Substitutions in a nanobody designed against a response regulator

The target is a response regulator from Alphaproteobacteria: MTASILIVEDEMLVALEMESILEDEGYDVIGVAADLPGTLAYADRKIDLALVDLNLRDGLTGPQIGERLANEQKAGVLFVTANPRLLGDGISGTIGVLTKPTDKASLTSAVAFALRRLRGEAAEAPPTLRCFG

The starting nanobody, numbered sequentially along its chain, is: EVQLLESGGGEVQPGGSLRLSCAASGFTLSSYIMSWYRQAPGKQREWVSTITPGGRTFYAESVKGRFTISRDNAKNTLYLQMSSLRAEDTAVYYCAKYDYGSRRSRGYGDTYWGQGTLVTVKP

Structure prediction before any mutation:
Amino acid sequence: MTASILIVEDEMLVALEMESILEDEGYDVIGVAADLPGTLAYADRKIDLALVDLNLRDGLTGPQIGERLANEQKAGVLFVTANPRLLGDGISGTIGVLTKPTDKASLTSAVAFALRRLRGEAAEAPPTLRCFG
Amino acid sequence: EVQLLESGGGEVQPGGSLRLSCAASGFTLSSYIMSWYRQAPGKQREWVSTITPGGRTFYAESVKGRFTISRDNAKNTLYLQMSSLRAEDTAVYYCAKYDYGSRRSRGYGDTYWGQGTLVTVKP
């Protein structure tokens, strides 16, 4: 089964690069959102994993978006941000954080790890990922 | 042609209730993400509530428990039932249709706005 991924990122070129990397790996990127209301446009869709930046078009809404996706919509959540310290010890229900800038290897290994963890499989987090819990 | 016409605004005492309506034409309302926003004088427009085609509802923390979004598909109309109104709820309320982007267009979605209806909660 192909995993469905939502990208939450307000910088269009960054979002398109992530989308291209993930589609080349065989994932289904179902869309890109730039803020909280845009994320809610996907609420009726199946979301296996969301990649969420912290600072978005509507401000520092990424932590709230991640929490809502994880707890209200039961999606896996990886944060992808230049400022990971804003997450402290983590957001309940979310998987972890990648620090920008990321490369293809770091992004793809983090996504693969997150999906294995969501399936209940044992896996070791890649070095570039700070795992929550 | 997409048109959204809000109504039901007015003056109300603190603790009072109002129901806002948004009559939609040019599209089937239940097929789209529909939202309410508000804009107080001198402030930026802020999100209030959203209903999805599947009927899931979401609320800003400031209105949760006091406001209820709903729709009547036969009338092609969106509603916002507001209760326990406070002075800080005074604003122009806007109905919004979100038309999210396609992967083919490589873009974010667009928002279509109504003209707004004024809600004033007396001090």
């Amino acid at each position: 089964m192909t995993a469905s991924i939502l990208i939450v990122e307000d910088e269009m070129l960054v979002a398109l690069e992530m989308e291209s990397i993930l589609e080349d790996e065989g994932y289904d990127v179902i869309g890109v959102a730039a803020d909280l209301p845009g994320t809610l446009a996907y609420a009726d869709r199946k979301i296996d994993l969301a990649l969420v930046d912290l600072n978005l078009r509507d401000g520092l809404t990424g932590p709230q978006i991640g929490e809502r996706l994880a707890n209200e919509q039961k999606a896996g959540v990886l944060f992808v941000t230049a400022n990971p310290r804003l997450l402290g010890d983590g957001i309940s229900g979310t998987i972890g954080v990648l620090t920008k800038p990321t490369d293809k290897a770091s992004l793809t290994s983090a996504v693969a790890f997150a999906l294995r963890r969501l399936r209940g499989e044992a896996a070791e987090a890649p070095p570039t990922l700070r795992c929550f819990g | 042609e997409v048109q959204l016409l809000e109504s039901g605004g007015g003056e109300v005492q603190p603790g009072g209730s109002l129901r806002l309506s948004c009559a939609a034409s040019g599209f089937t309302l239940s097929s789209y993400i529909m939202s309410w926003y508000r804009q107080a004088p001198g402030k930026q427009r802020e999100w209030v509530s959203t209903i999805t085609p599947g009927g899931r509802t979401f609320y800003a923390e400031s209105v949760k428990g006091r406001f209820t979004i709903s729709r009547d598909n036969a009338k092609n109309t969106l509603y916002l039932q507001m209760s326990s109104l406070r002075a800080e709820d005074t604003a122009v309320y806007y109905c919004a249709k979100y038309d999210y982007g396609s992967r083919r267009s490589r873009g974010y979605g667009d928002t279509y706005w109504g003209q707004g209806t004024l809600v004033t909660v007396k001090p």

All structures and effects on binding described here are computed, and none has been measured.

What does Y108N in the binder's CDR3 do? Predicted affinity decreases sharply from that of the starting design, which remains the reference. Y108 lies against target D10, M12, V32, A33 and A34 and hydrogen-bonds to the backbone of target E9. With asparagine, no reliable binding position emerges, probably because the short amide can neither cover that surface nor reach that backbone.

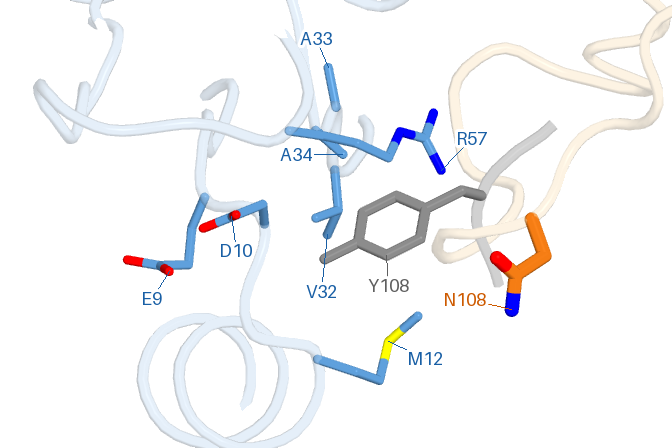
Y108N laid onto the reference pose, with the old side chain in gray, the new one in orange, and target residues including E9, M12 and V32 in blue. In every panel, a dashed line is a polar contact in that particular model; the discussion ignores those that don't recur across predictions.

How does Y100K, also in CDR3, compare? Predicted affinity is essentially unchanged, and the reference keeps its tyrosine. Both side chains rest on target A41, so the hydrocarbon stem of lysine seems able to stand in for the ring. Its positive charge, however, ends up near the like charge of target R45.

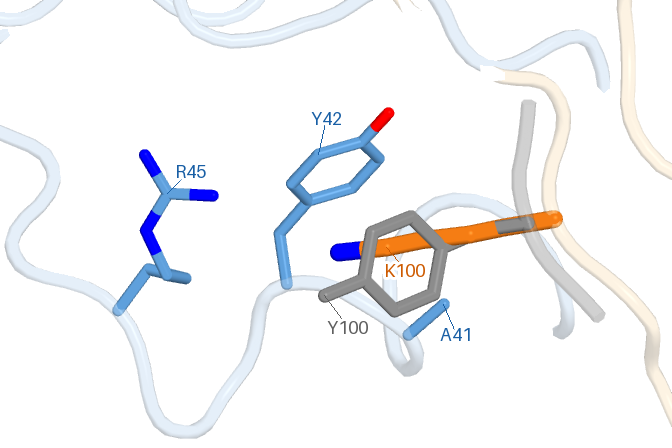
Y100K beside target A41, Y42 and R45.

What happens with T52K in CDR2? This variant is expected to be a weaker binder and is set aside. T52 hydrogen-bonds to target D44. Lysine might seem a natural partner for that acid, but the variant cannot be placed on the target with confidence, perhaps because the side chain is too long for so close a contact.

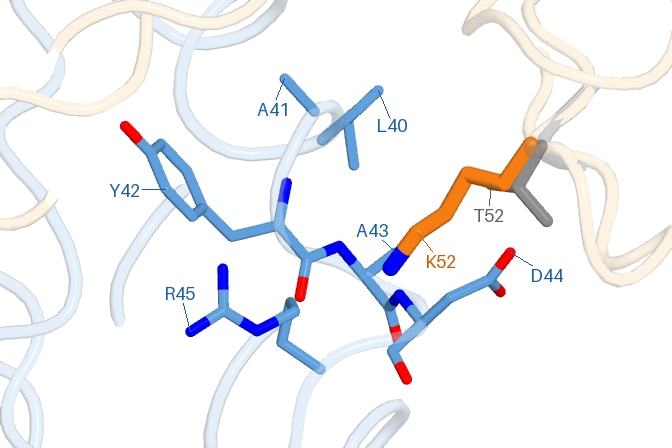
T52K laid onto the reference pose, near target L40 through R45.

And what about T52N? The modelled interface deteriorates, so threonine stays. Asparagine gives up the hydrogen bond to target D44 and only grazes target L40. Binder G54 also loses its bond to D44, binder R56 its bond to the target A43 backbone, and binder Y108 its contact with target A33. Framework Y37 gains contacts with target P37 and D58, apparently too little to compensate. Both variants at this position suggest that threonine's short reach helps seat CDR2.

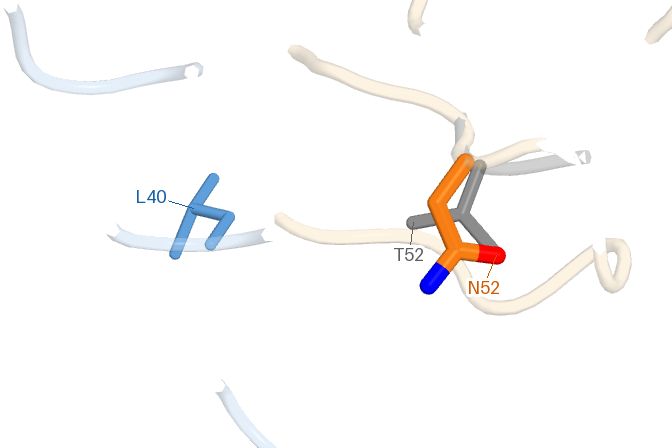
T52N near target L40, with the reference binder laid onto the new pose.

What is the effect of Y108F? Predicted affinity decreases, and the substitution is dropped. Phenylalanine retains the ring but lacks the hydroxyl that can bond to the backbone of target E9, and the binding position becomes uncertain. The penalty is smaller than with asparagine, which suggests that ring and hydroxyl both contribute.

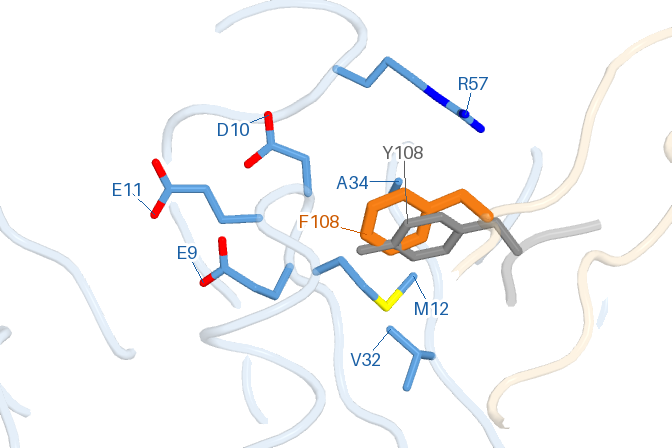
Y108F among target E9 through M12, V32, A34 and R57.

How does F58Y in CDR2 fare? It is expected to give a weaker binder, leaving the reference as it is. F58 makes nonpolar contact with target L40 and A43, whereas the tyrosine variant has no dependable placement. An added hydroxyl may be costly to accommodate against this hydrophobic face of a helix.

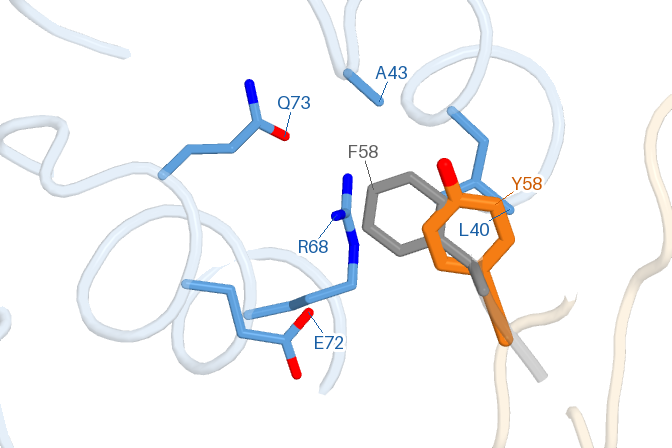
F58Y with target L40, A43, R68, E72 and Q73.

What follows from R106Y in CDR3? The modelled interface deteriorates severely, so arginine is retained. In the reference, R106 forms a salt bridge with target E19. Tyrosine has no charge to offer that acid and is much less flexible, and the variant settles into no convincing complex.

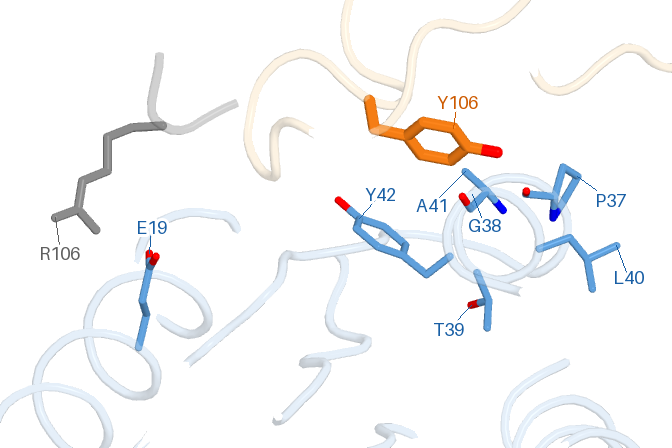
R106Y laid onto the reference pose, with target E19 and P37 through Y42.

What does R106F do at the same site? Predicted affinity again decreases sharply, and the reference stands. Phenylalanine cannot pair with target E19 either, and the binder's placement is again unresolved. The similar results with and without a hydroxyl point to the exchange of a flexible, charged side chain for a ring as the likely problem.

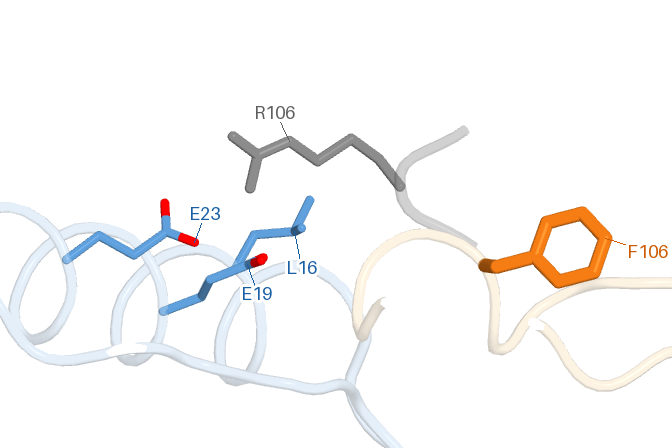
R106F laid onto the reference pose, near target L16, E19 and E23.

How does the design respond to G54H in CDR2? The variant is expected to be a much weaker binder and is not kept. G54 hydrogen-bonds through its backbone to target D44, while histidine leaves no well-defined binding position. Having no side chain probably lets glycine turn tightly and bring the loop close to the acid.

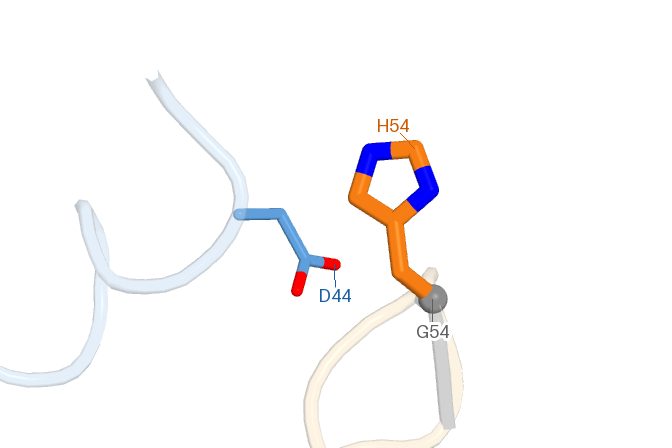
G54H laid onto the reference pose, next to target D44.

What comes of T57I, also in CDR2? Predicted affinity increases, and this variant becomes the reference. Neither threonine nor isoleucine touches the target consistently, so local contacts do not explain the gain. Elsewhere, framework Y37 now rests against target P37. The substitution may act indirectly on how the binder sits.

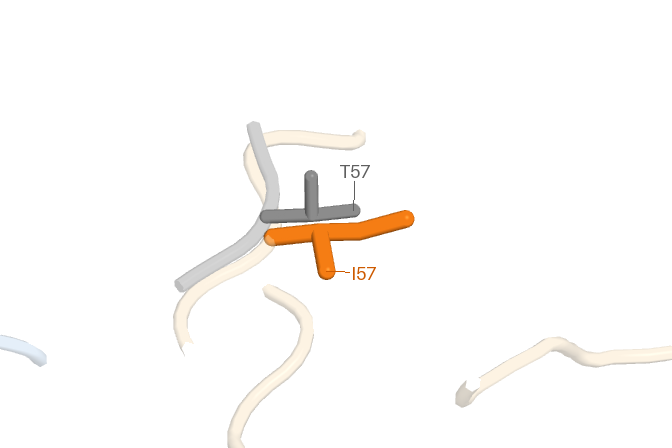
T57I, with no target residue close enough to be drawn.

What does F58Y do in the presence of T57I? Predicted affinity decreases steeply, and the reference keeps F58. As before, phenylalanine lies against target L40 and A43, and tyrosine leaves the complex poorly defined. A loss in both backgrounds strengthens the inference that the hydroxyl does not suit this site.

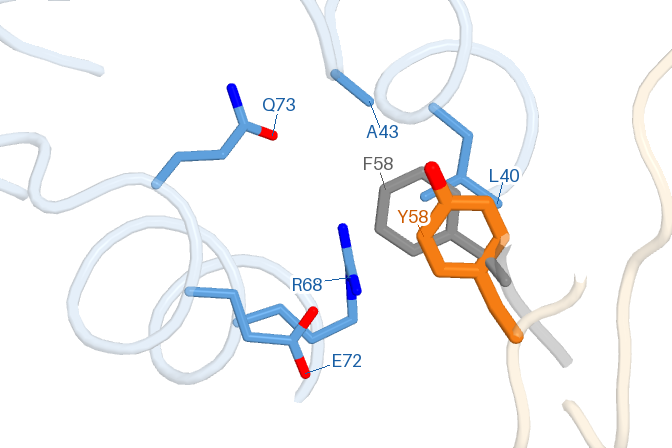
F58Y near target L40, A43, R68, E72 and Q73.

How does S105K in CDR3 compare with the reference? The modelled interface is about as good as before, and the substitution is not carried forward. Serine only brushes target L16, and lysine finds no lasting partner. There seems to be little to lose here, and the added charge brings no evident benefit.

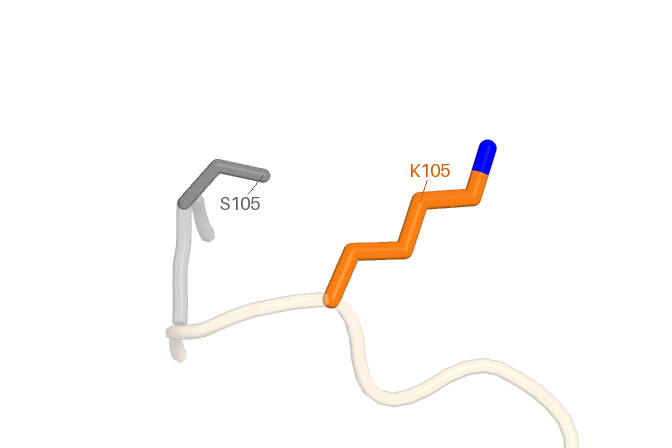
S105K, with the reference binder laid onto the new pose and no target residue near enough to show.

What is the result of I33A in CDR1? The modelled interface improves, and the reference now carries I33A/T57I. Alanine keeps the contact that isoleucine makes with target A41. Meanwhile, binder Y108 gains packing against target E9 and a hydrogen bond to the backbone of target E11. The smaller side chain plausibly lets the binder settle so that CDR3 fits more closely.

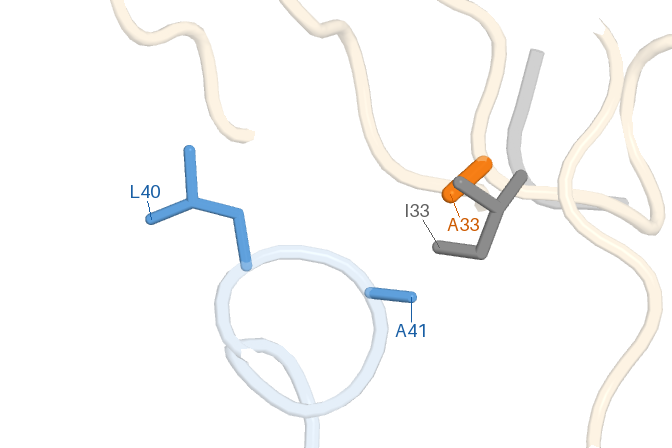
I33A opposite target L40 and A41.

What happens when F58K is added? This variant is expected to be a far weaker binder and is discarded. Lysine still touches target L40, and it forms a salt bridge with target E72 and a hydrogen bond with target Q73. However, the ring's contact with target A43 is gone, and binder Y108 loses its packing on target E9 and its bonds to the E9 and E11 backbones. New polar contacts apparently cannot make up for a poorer fit across the interface.

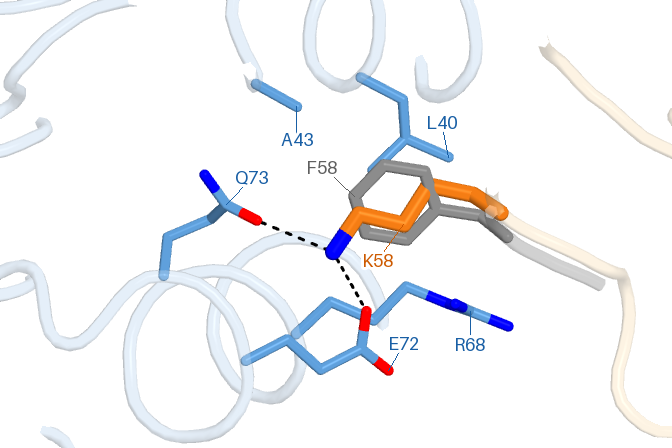
F58K with target L40, A43, R68, E72 and Q73.

What difference does R106I make? Predicted affinity decreases, so R106 remains. In the current reference, the arginine has no salt bridge to target E19 and merely skims target M12, as does isoleucine. These contacts do not account for the loss, and they caution against attributing arginine's value to that salt bridge alone.

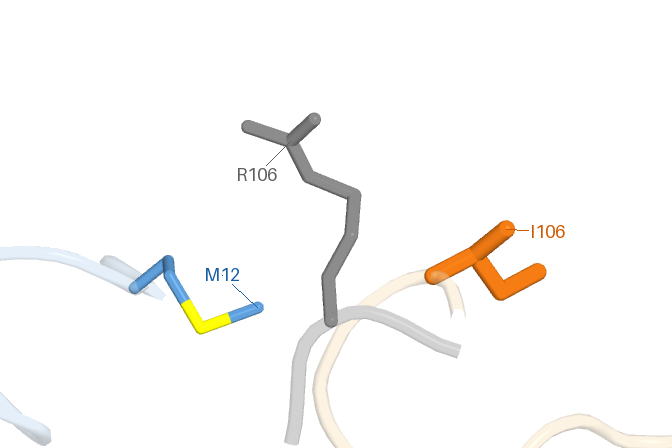
R106I beside target M12.

How does P53N in CDR2 turn out? The modelled interface deteriorates, and proline is kept. Either residue makes only glancing contact with target D44, so the contacts offer no explanation. Proline's rigidity may help hold its binder neighbours T52 and G54 in position to bond with that acid.

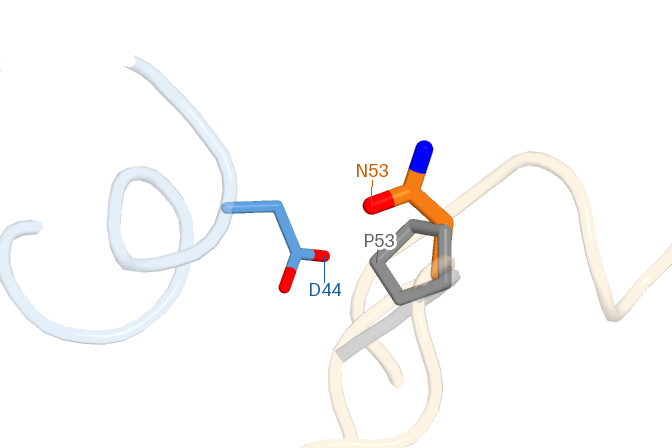
P53N next to target D44.

What does G107F in CDR3 bring? Predicted affinity stays roughly level, and the reference is unchanged. Glycine lightly touches target M12 and V32. Phenylalanine lies more fully against M12, and binder F58 picks up a contact with target E72. The site evidently has room for a ring, but more contact need not mean stronger predicted binding.

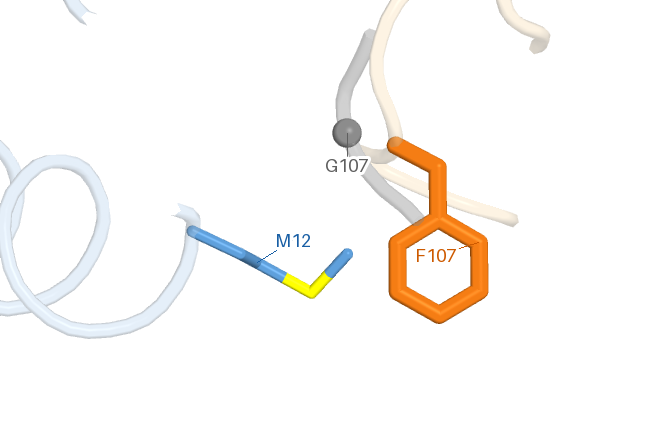
G107F beside target M12.

What about A33K in the binder's CDR1? Predicted affinity decreases greatly, and alanine stays. Its methyl group sits against target A41, whereas the lysine variant has no trustworthy binding position. Together with the isoleucine result, this suggests a tight, nonpolar spot ill suited to a long, charged side chain.

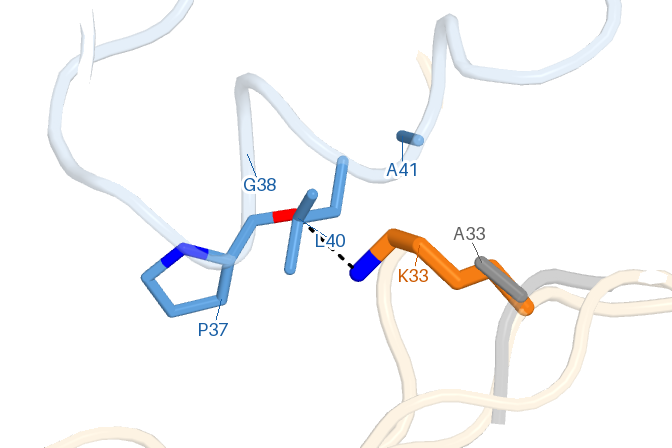
A33K with target P37, G38, L40 and A41.

The best variant overall is I33A/T57I. It is expected to be a much stronger binder than the starting design, although confidence in its modelled interface is only moderate.

Its sequence is: EVQLLESGGGEVQPGGSLRLSCAASGFTLSSYAMSWYRQAPGKQREWVSTITPGGRIFYAESVKGRFTISRDNAKNTLYLQMSSLRAEDTAVYYCAKYDYGSRRSRGYGDTYWGQGTLVTVKP

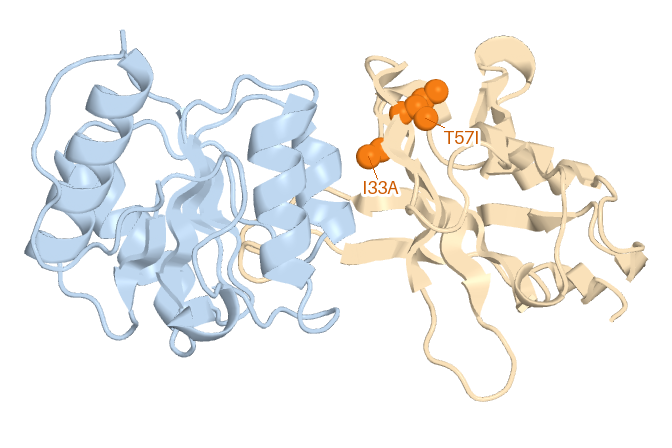
The whole final complex, with the target in pale blue, the binder in pale orange and the I33A/T57I side chains as orange spheres.

The predictions favor a binder that fits closely against the target helix running from L36 to A43. Binder W47, T50 and F58 gather around target L40, binder Y37 meets target P37, and binder A33, Y98 and Y100 surround target A41. Among the residues tried, binder position 58 does best with the nonpolar ring of phenylalanine and position 33 with small alanine. Isoleucine is preferred to threonine at binder position 57, despite making no steady contact.

Against the target's loops, the predictions favor precise hydrogen bonding. Binder position 108 calls for tyrosine, which combines broad packing with bonds to the target backbone from E9 to M12. Target D44 is best met by a compact CDR2, with a short hydroxyl side chain at 52, proline at 53 and glycine at 54. Arginine is favored at binder position 106, though the reason is unclear.

The substitutions to avoid, by these predictions, are long or bulky side chains at binder positions 33, 52 and 54, polar groups at 58, aromatic or hydrophobic replacements at 106, and loss of the ring or hydroxyl at 108. Lysine at 100 or 105 and phenylalanine at 107 are tolerated, but offer no predicted gain.